Researcher: The target is an HTH marR-type domain-containing protein from Planctomycetota: MIASGTGISIEDLAHRLIETVAQLGVPMPRVRRRHGDLKEDEFLTLSILYQHETLIVGDIQRQLGVLPAQMSRIIRSLEDRVQPLIACRINPQDKRKIDVVLTPAGVQAHQDHQAGRVQAVAGLLSRLPEEDIDDLQRLLEKVHELIIAHV

The starting binder is a nanobody, numbered sequentially: EVQLVESGGGLVQPGGSLRLSCAASGRIVSLAMMAWFRQAPGQEREFVAGIDQEYDLELYADSVRGRFTNSRDNSKNTLYLQMNSLRAEDTAVYYCAASDSGSDDDDDFEDDFQYWGQGTLVTVSS

This is the structural model for those sequences.
């Protein structure tokens, strides 16, 4: 916390939080993406599906906040693979809608990518003093509770 | 108020190819999906392939995946179905269908497609 007696505005703190979280997701500029690595929007799509089992395309699009053309490109990228990571099918309740589900390969790809991300962040967090790690855990739990209550 | 006209059916030998066309006219701006269905004698009508209008995503029944290809010409409001590697079990009357993007009524399970063409016969026979 940057509390030197002047305090930091909630708006400034929110800006710093958003910026810091975004930086955790950015690979090093010189690190080349390995063949077959997931792009961020692809990983987020798999993550949403991992949490919800089956969603229609429109729900995924709204959660990602992307345009329809971008959503289409993400879906094609995940489906047009030697081992597709998702499958699209007509919704049995409303044939005007498209269901998206993870394939077994998609579940595995999500888990592998998430494990890699966790390892990278854990490496950064291990440089913090234990007191700071404890504070971070406490604050993350509080923020998570606020997010869930907003729903 | 939407009219669908199929064409391109015919007789073809196993392993052959056909291309079906479905021209749409009328109040087409409200369509959510265009699709192909087929019905063989003594069987229920089944979904074959479709294209979602909002995302331009292609859908295929497992039985035709890899052999049939959807495409759409937006300037002519025409849906195409390229059928390759045809088999005897593909013999059916093929129907073009379209769904309206109107209010979402989940209680109407019988017919999610409001507009249907007359059908075009595809016969795969040696």
């Amino acid at each position: 916390m940057i509390a030197s007696g002047t305090g930091i505005s909630i708006e400034d703190l929110a800006h710093r939080l958003i910026e810091t979280v975004a930086q955790l997701g950015v690979p090093m500029p010189r690190v080349r993406r390995r063949h077959g690595d997931l792009k961020e929007d692809e990983f987020l799509t798999l993550s949403i599906l991992y949490q919800h089992e089956t969603l229609i395309v429109g729900d995924i699009q709204r959660q990602l906040g992307v345009l329809p053309a971008q959503m289409s490109r993400i879906i094609r990228s995940l489906e047009d693979r030697v081992q597709p990571l998702i499958a699209c099918r007509i919704n049995p309740q409303d044939k005007r809608k498209i269901d998206v589900v993870l394939t077994p390969a998609g579940v595995q790809a999500h888990q592998d990518h998430q494990a890699g991300r966790v390892q990278a962040v854990a490496g950064l967090l291990s440089r913090l003093p234990e007191e700071d790690i404890d504070d971070l855990q406490r604050l993350l739990e509080k923020v998570h509770e606020l997010i869930i209550a907003h729903v | 108020e939407v009219q669908l006209v199929e064409s391109g059916g015919g007789l073809v030998q196993p392993g052959g190819s056909l291309r079906l066309s479905c021209a749409a006219s009328g109040r087409i701006v409200s369509l959510a999906m265009m699709a192909w269905f087929r019905q063989a004698p003594g069987q229920e009508r089944e979904f074959v392939a479709g294209i979602d209008q909002e995302y331009d995503l292609e859908l295929y029944a497992d039985s035709v995946r890899g052999r049939f290809t959807n495409s759409r010409d937006n300037s002519k409001n025409t849906l195409y179905l390229q059928m390759n590697s045809l088999r005897a079990e593909d013999t059916a009357v093929y129907y073009c269908a379209a769904s309206d993007s109107g209010s979402d009524d989940d209680d109407d399970f019988e017919d999610d497609f409001q507009y249907w063409g007359q059908g075009t016969l595809v016969t795969v026979s040696s």

What does the site look like?

Modeller: The target offers helical residues including V57, Q61, P68, M71, S72 and I75, strand residues C88, R89, I90 and I98, and a polar loop from Q93 to R96. All structures and binding changes here are computed, not observed. Each candidate is compared with the parent, the best design so far.

Researcher: The binder's D111, in CDR3, has no steady target contact. Does D111A hurt binding?

Modeller: Yes, it is predicted to. No reliable pose emerges, and the contacts don't explain why.

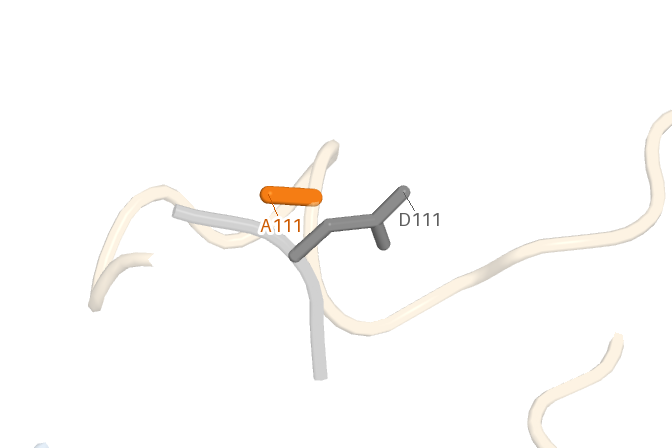
D111A, with no target residue close enough to draw; close-ups show old side chains gray, new ones orange and target residues blue. Dashes in these pictures mark polar contacts in a single prediction; only those that persist from model to model count as bonds in the text.

Researcher: Is Y55L/S103D worth pursuing? In CDR2, Y55 packs against the target's V57, Q61, P68 and M71, hydrogen-bonding to Q61 and, through backbone, S72. CDR3's S103 grazes target R96.

Modeller: No, predicted binding is worse and the pose uncertain. Leucine lacks tyrosine's broad ring and hydroxyl, which may matter, though S103D could contribute.

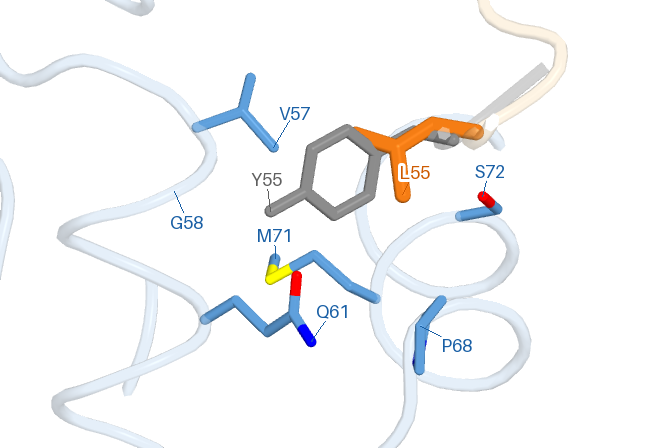
Y55L beside target V57, Q61, P68, M71 and S72.

Researcher: Does E54M/D100E improve binding, or is it a liability? CDR2's E54 brushes target Q61 and P68, and CDR3's D100 brushes R96.

Modeller: Neither; it is predicted to be about neutral, though without a trustworthy pose. Both residues may be too peripheral to matter much. The parent stays.

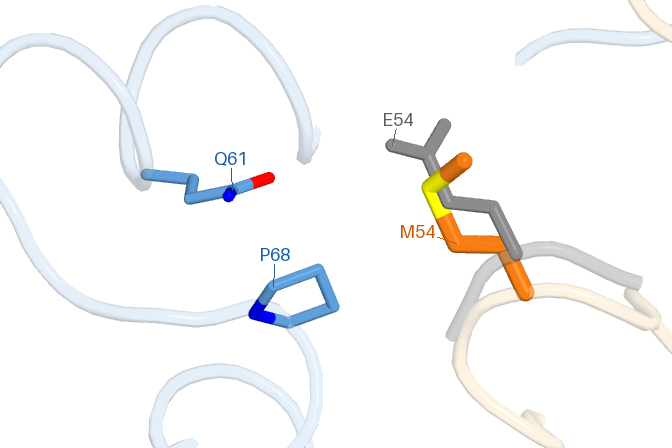
E54M near target Q61 and P68.

Researcher: CDR2's L57 sits against target V57, S72, I75 and I98, while CDR3's D105 skims R96. Does L57W/D105W hurt?

Modeller: Yes, modelled binding falls, with no dependable pose. Tryptophan may be too bulky for the space at 57, but either change could be responsible.

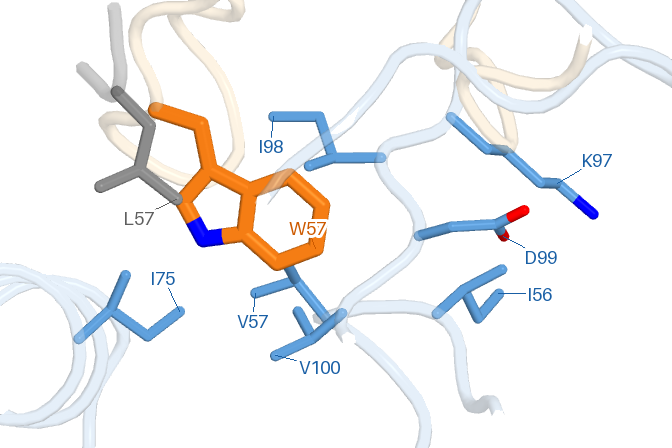
L57W laid onto the parent's pose, among target V57, I75 and I98.

Researcher: Is Y55I/D56Q worth pursuing? It replaces the tyrosine lying on the target's helices and its neighbour, which has a backbone hydrogen bond to target R76.

Modeller: No, it is expected to bind worse, and its placement is unclear. Losing the ring is again a plausible cause, not separable from D56Q.

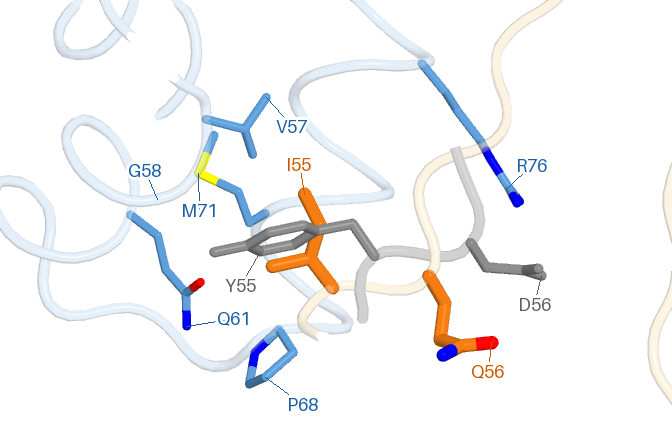
Y55I/D56Q with target V57, Q61, P68, M71 and R76.

Researcher: Does L57I/F109G help, or is it a liability? L57 touches target V57, S72, I75 and I98; CDR3's F109 only grazes Q93.

Modeller: It improves predicted binding and becomes the parent. I57 keeps target V57, I75 and I98 and trades S72 for C88, while G109 makes no steady contact. The binder's D56 loses its bond to R76, and its D106 no longer sits near the like-charged target D94. Better hydrophobic fit or less repulsion could explain the gain.

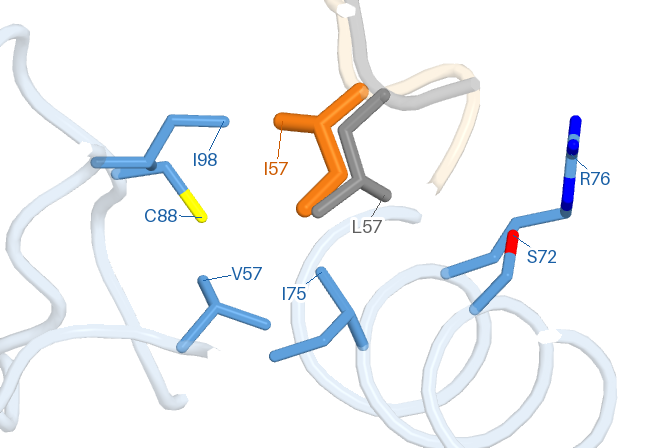
L57I among target V57, S72, I75, C88 and I98.

Researcher: CDR2's L59 rests on target C88, R89 and I98. Does L59G hurt?

Modeller: Yes, binding is predicted to weaken, and the pose is unresolved. Glycine probably leaves those strand residues uncovered and loosens the binder's backbone.

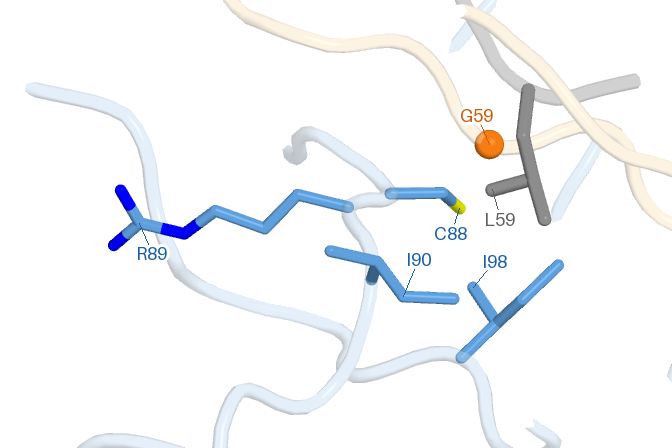
L59G beside target C88, R89, I90 and I98.

Researcher: Is M33L/I57A worth pursuing? CDR1's M33 touches target I98, as does I57, which also meets V57, I75 and C88.

Modeller: No, computed binding is far worse, with no convincing pose. Alanine probably underfills the hydrophobic pocket, though M33L may share the blame.

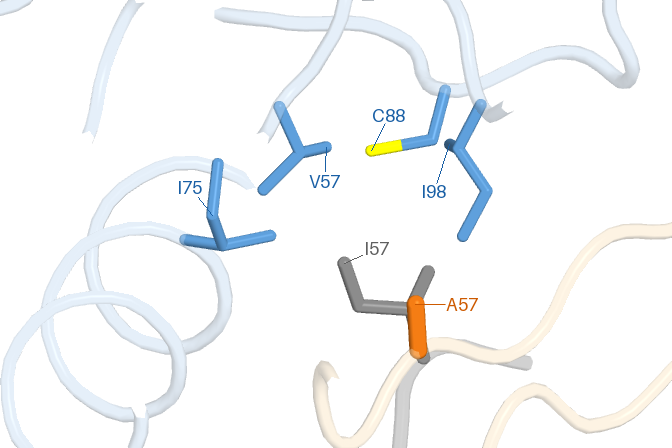
I57A laid onto the parent's pose, with target V57, I75, C88 and I98.

Researcher: CDR2's Q53 has no steady target contact. Is Q53G an improvement or a liability?

Modeller: A predicted improvement, and it is carried forward. G53 makes no steady contact either, and the binder's M33 comes off target I98. The contacts don't explain the gain; perhaps glycine lets CDR2 bend more comfortably.

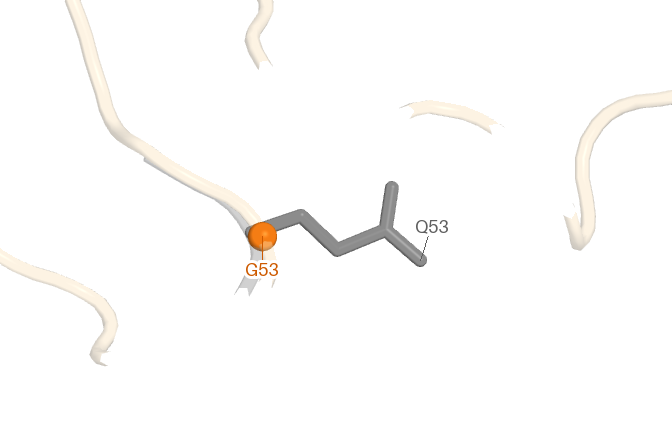
Q53G, with no target residue close enough to draw.

Researcher: In CDR3, S99 lies against target R96 and E110 has no steady partner. Does S99I/E110N hurt?

Modeller: No, it helps greatly in the prediction, giving the new parent. I99 packs on target K95 and R96, and N110 makes a backbone hydrogen bond to R96. The binder's A32 now meets R96, and M33 meets I90 and I98. Its D112 leaves target D94 and swaps packing and a backbone bond with K95 for a salt bridge. Lysine and arginine have long hydrocarbon stems that may suit isoleucine, but neither change is tested alone.

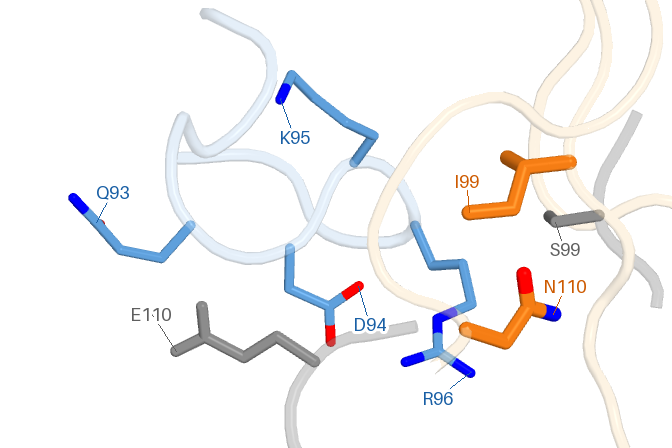
S99I/E110N beside target Q93, D94, K95 and R96.

Researcher: Is I99T/S101T worth pursuing? I99 covers target K95 and R96, and nearby S101 just reaches R96.

Modeller: No, predicted binding is much worse. T99 keeps only R96, and T101 has no steady contact. The binder also loses D111's contacts with target D94 and K95, and D112's salt bridge. The smaller, more polar threonine at 99 may support this loop poorly.

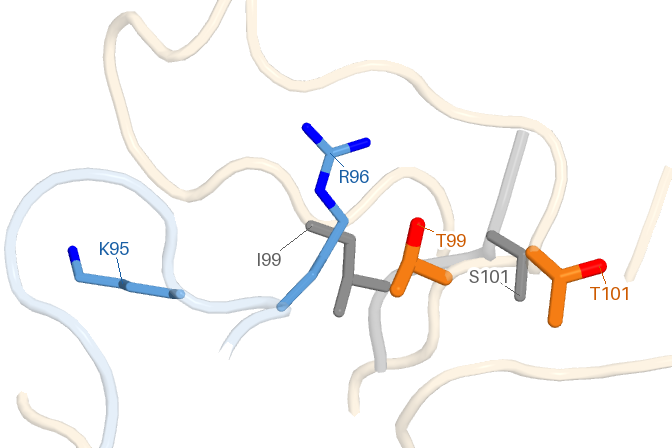
I99T/S101T near target K95 and R96.

Researcher: Does A32T/I99K improve binding, or is it a liability? CDR1's A32 touches target R96, and I99 touches K95 and R96.

Modeller: It is a large predicted liability, with no credible pose. Lysine would put positive charge beside two positive residues, and threonine might crowd R96.

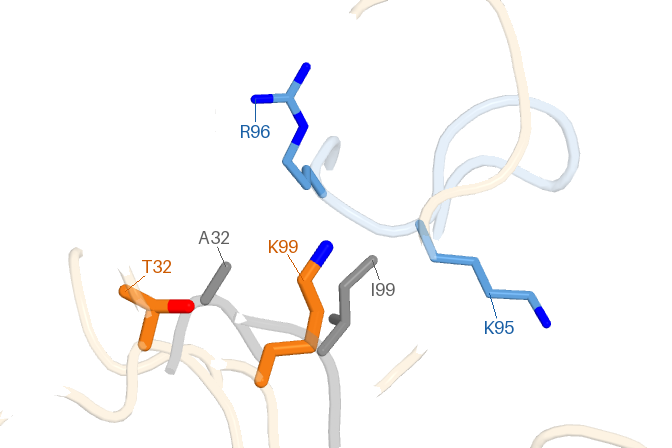
A32T/I99K near target K95 and R96.

Researcher: CDR2's D52 packs on target I98. D111 now lies against target D94 and pairs backbone to backbone with K95. Does D52M/D111N hurt?

Modeller: Yes, severely, by prediction. The pose shifts: M52 meets target S72, N111 merely brushes A69 and Q70, and D112's salt bridge disappears. Removing these acids may unsettle the binding geometry, though their roles can't be separated.

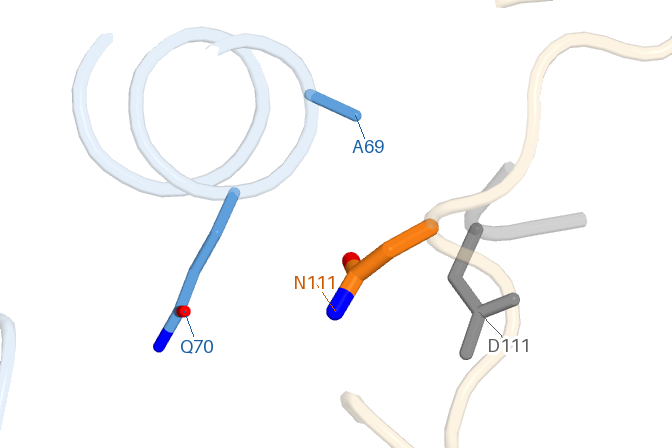
D111N near target A69 and Q70, with the parent laid onto the new pose.

Researcher: Is N110E/F113Q worth pursuing? N110 has its backbone bond to target R96, and CDR3's F113 rests on I90 and K95.

Modeller: No, it is expected to bind far worse. The binder shifts, and neither new residue holds a contact. Its L59 leaves target R89, and D111 leaves D94 and K95. Glutamine probably can't replace the ring's hydrophobic cover, and glutamate undoes part of an earlier gain-making pair.

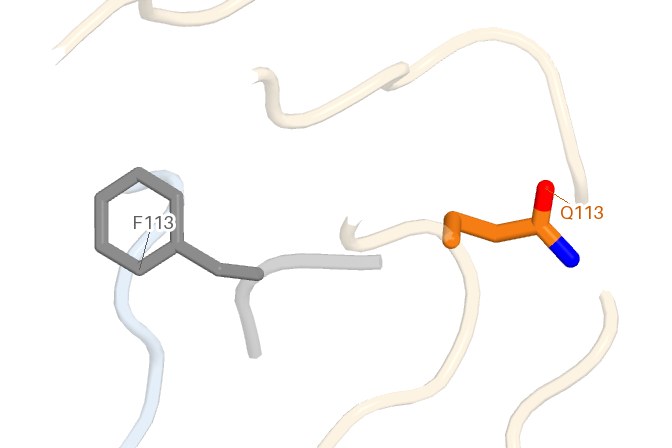
F113Q, with the parent laid onto the new pose and no target residue close enough to draw.

Researcher: Is A32G/Y55V an improvement or a liability? A32 meets target R96, while Y55 spans the helical patch and bonds to Q61 and S72.

Modeller: A major liability in the model. G32 hardly reaches R96. V55 packs on target V57, P68, M71 and S72 but loses both hydrogen bonds, and the binder's D112 gains packing on K95. Both replacements are smaller, so lost surface and bonding probably account for the drop.

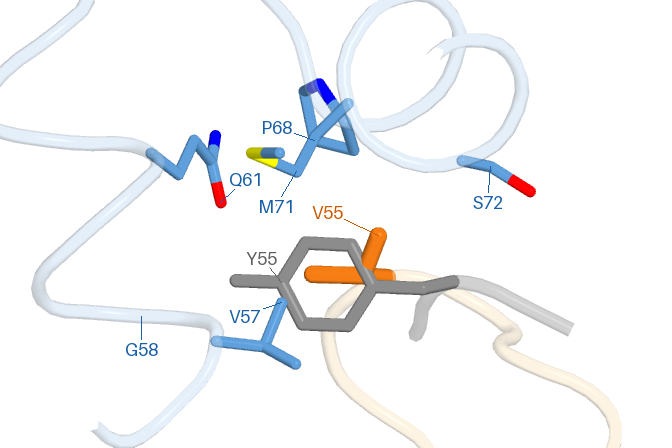
Y55V among target V57, Q61, P68, M71 and S72.

Researcher: Does Y55W/S101E hurt? It replaces that same tyrosine and the serine grazing target R96.

Modeller: No, predicted binding is essentially unchanged, so the parent stays. W55 packs on target V57, G58, P68 and M71 and keeps the bonds to Q61 and S72; E101 has no steady contact. Another aromatic hydrogen-bond donor apparently does tyrosine's job.

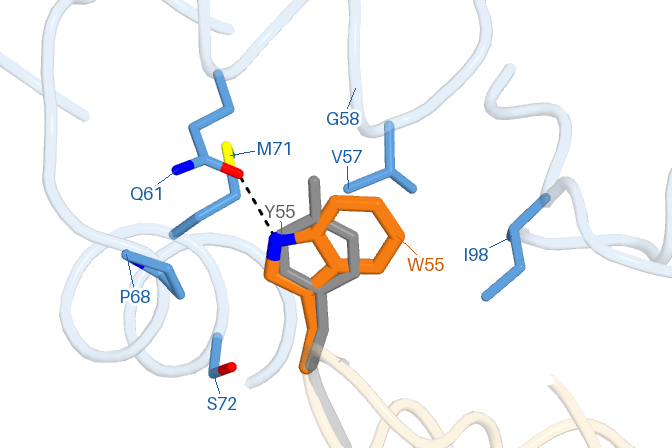
Y55W among target V57, G58, Q61, P68, M71 and S72.

Researcher: Which design is best overall?

Modeller: Q53G/L57I/S99I/F109G/E110N, predicted to bind far better than the start, with a confidently modelled interface: EVQLVESGGGLVQPGGSLRLSCAASGRIVSLAMMAWFRQAPGQEREFVAGIDGEYDIELYADSVRGRFTNSRDNSKNTLYLQMNSLRAEDTAVYYCAAIDSGSDDDDDGNDDFQYWGQGTLVTVSS

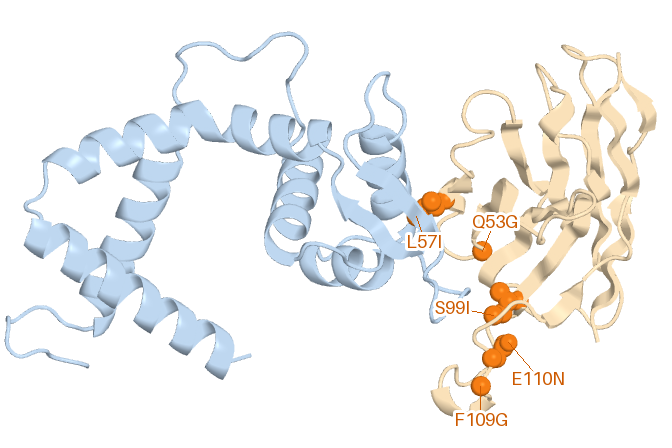
The final complex, with the target pale blue, the binder pale orange and side chains that differ from the start as orange spheres.

Researcher: What does this target want from a binder?

Modeller: The predictions favor an aromatic hydrogen-bond donor at binder position 55, facing the target's helices and Q61. They favor medium hydrophobic side chains at 57 and 59, covering target I75, C88 and I98, with M33, F47 and F113 around target I90 and D52 against I98. At the target's K95 and R96, they favor the binder's small A32, hydrophobic I99, backbone bonds from N110 and D111, and acidic D112. Glycine at 53 helps without steady contact.

They disfavor aliphatic residues at 55, very small or bulky ones at 57, glycine at 59, polar or positive ones at 99, and replacing D111 or F113. Most of these preferences come from paired changes, so they remain inferences.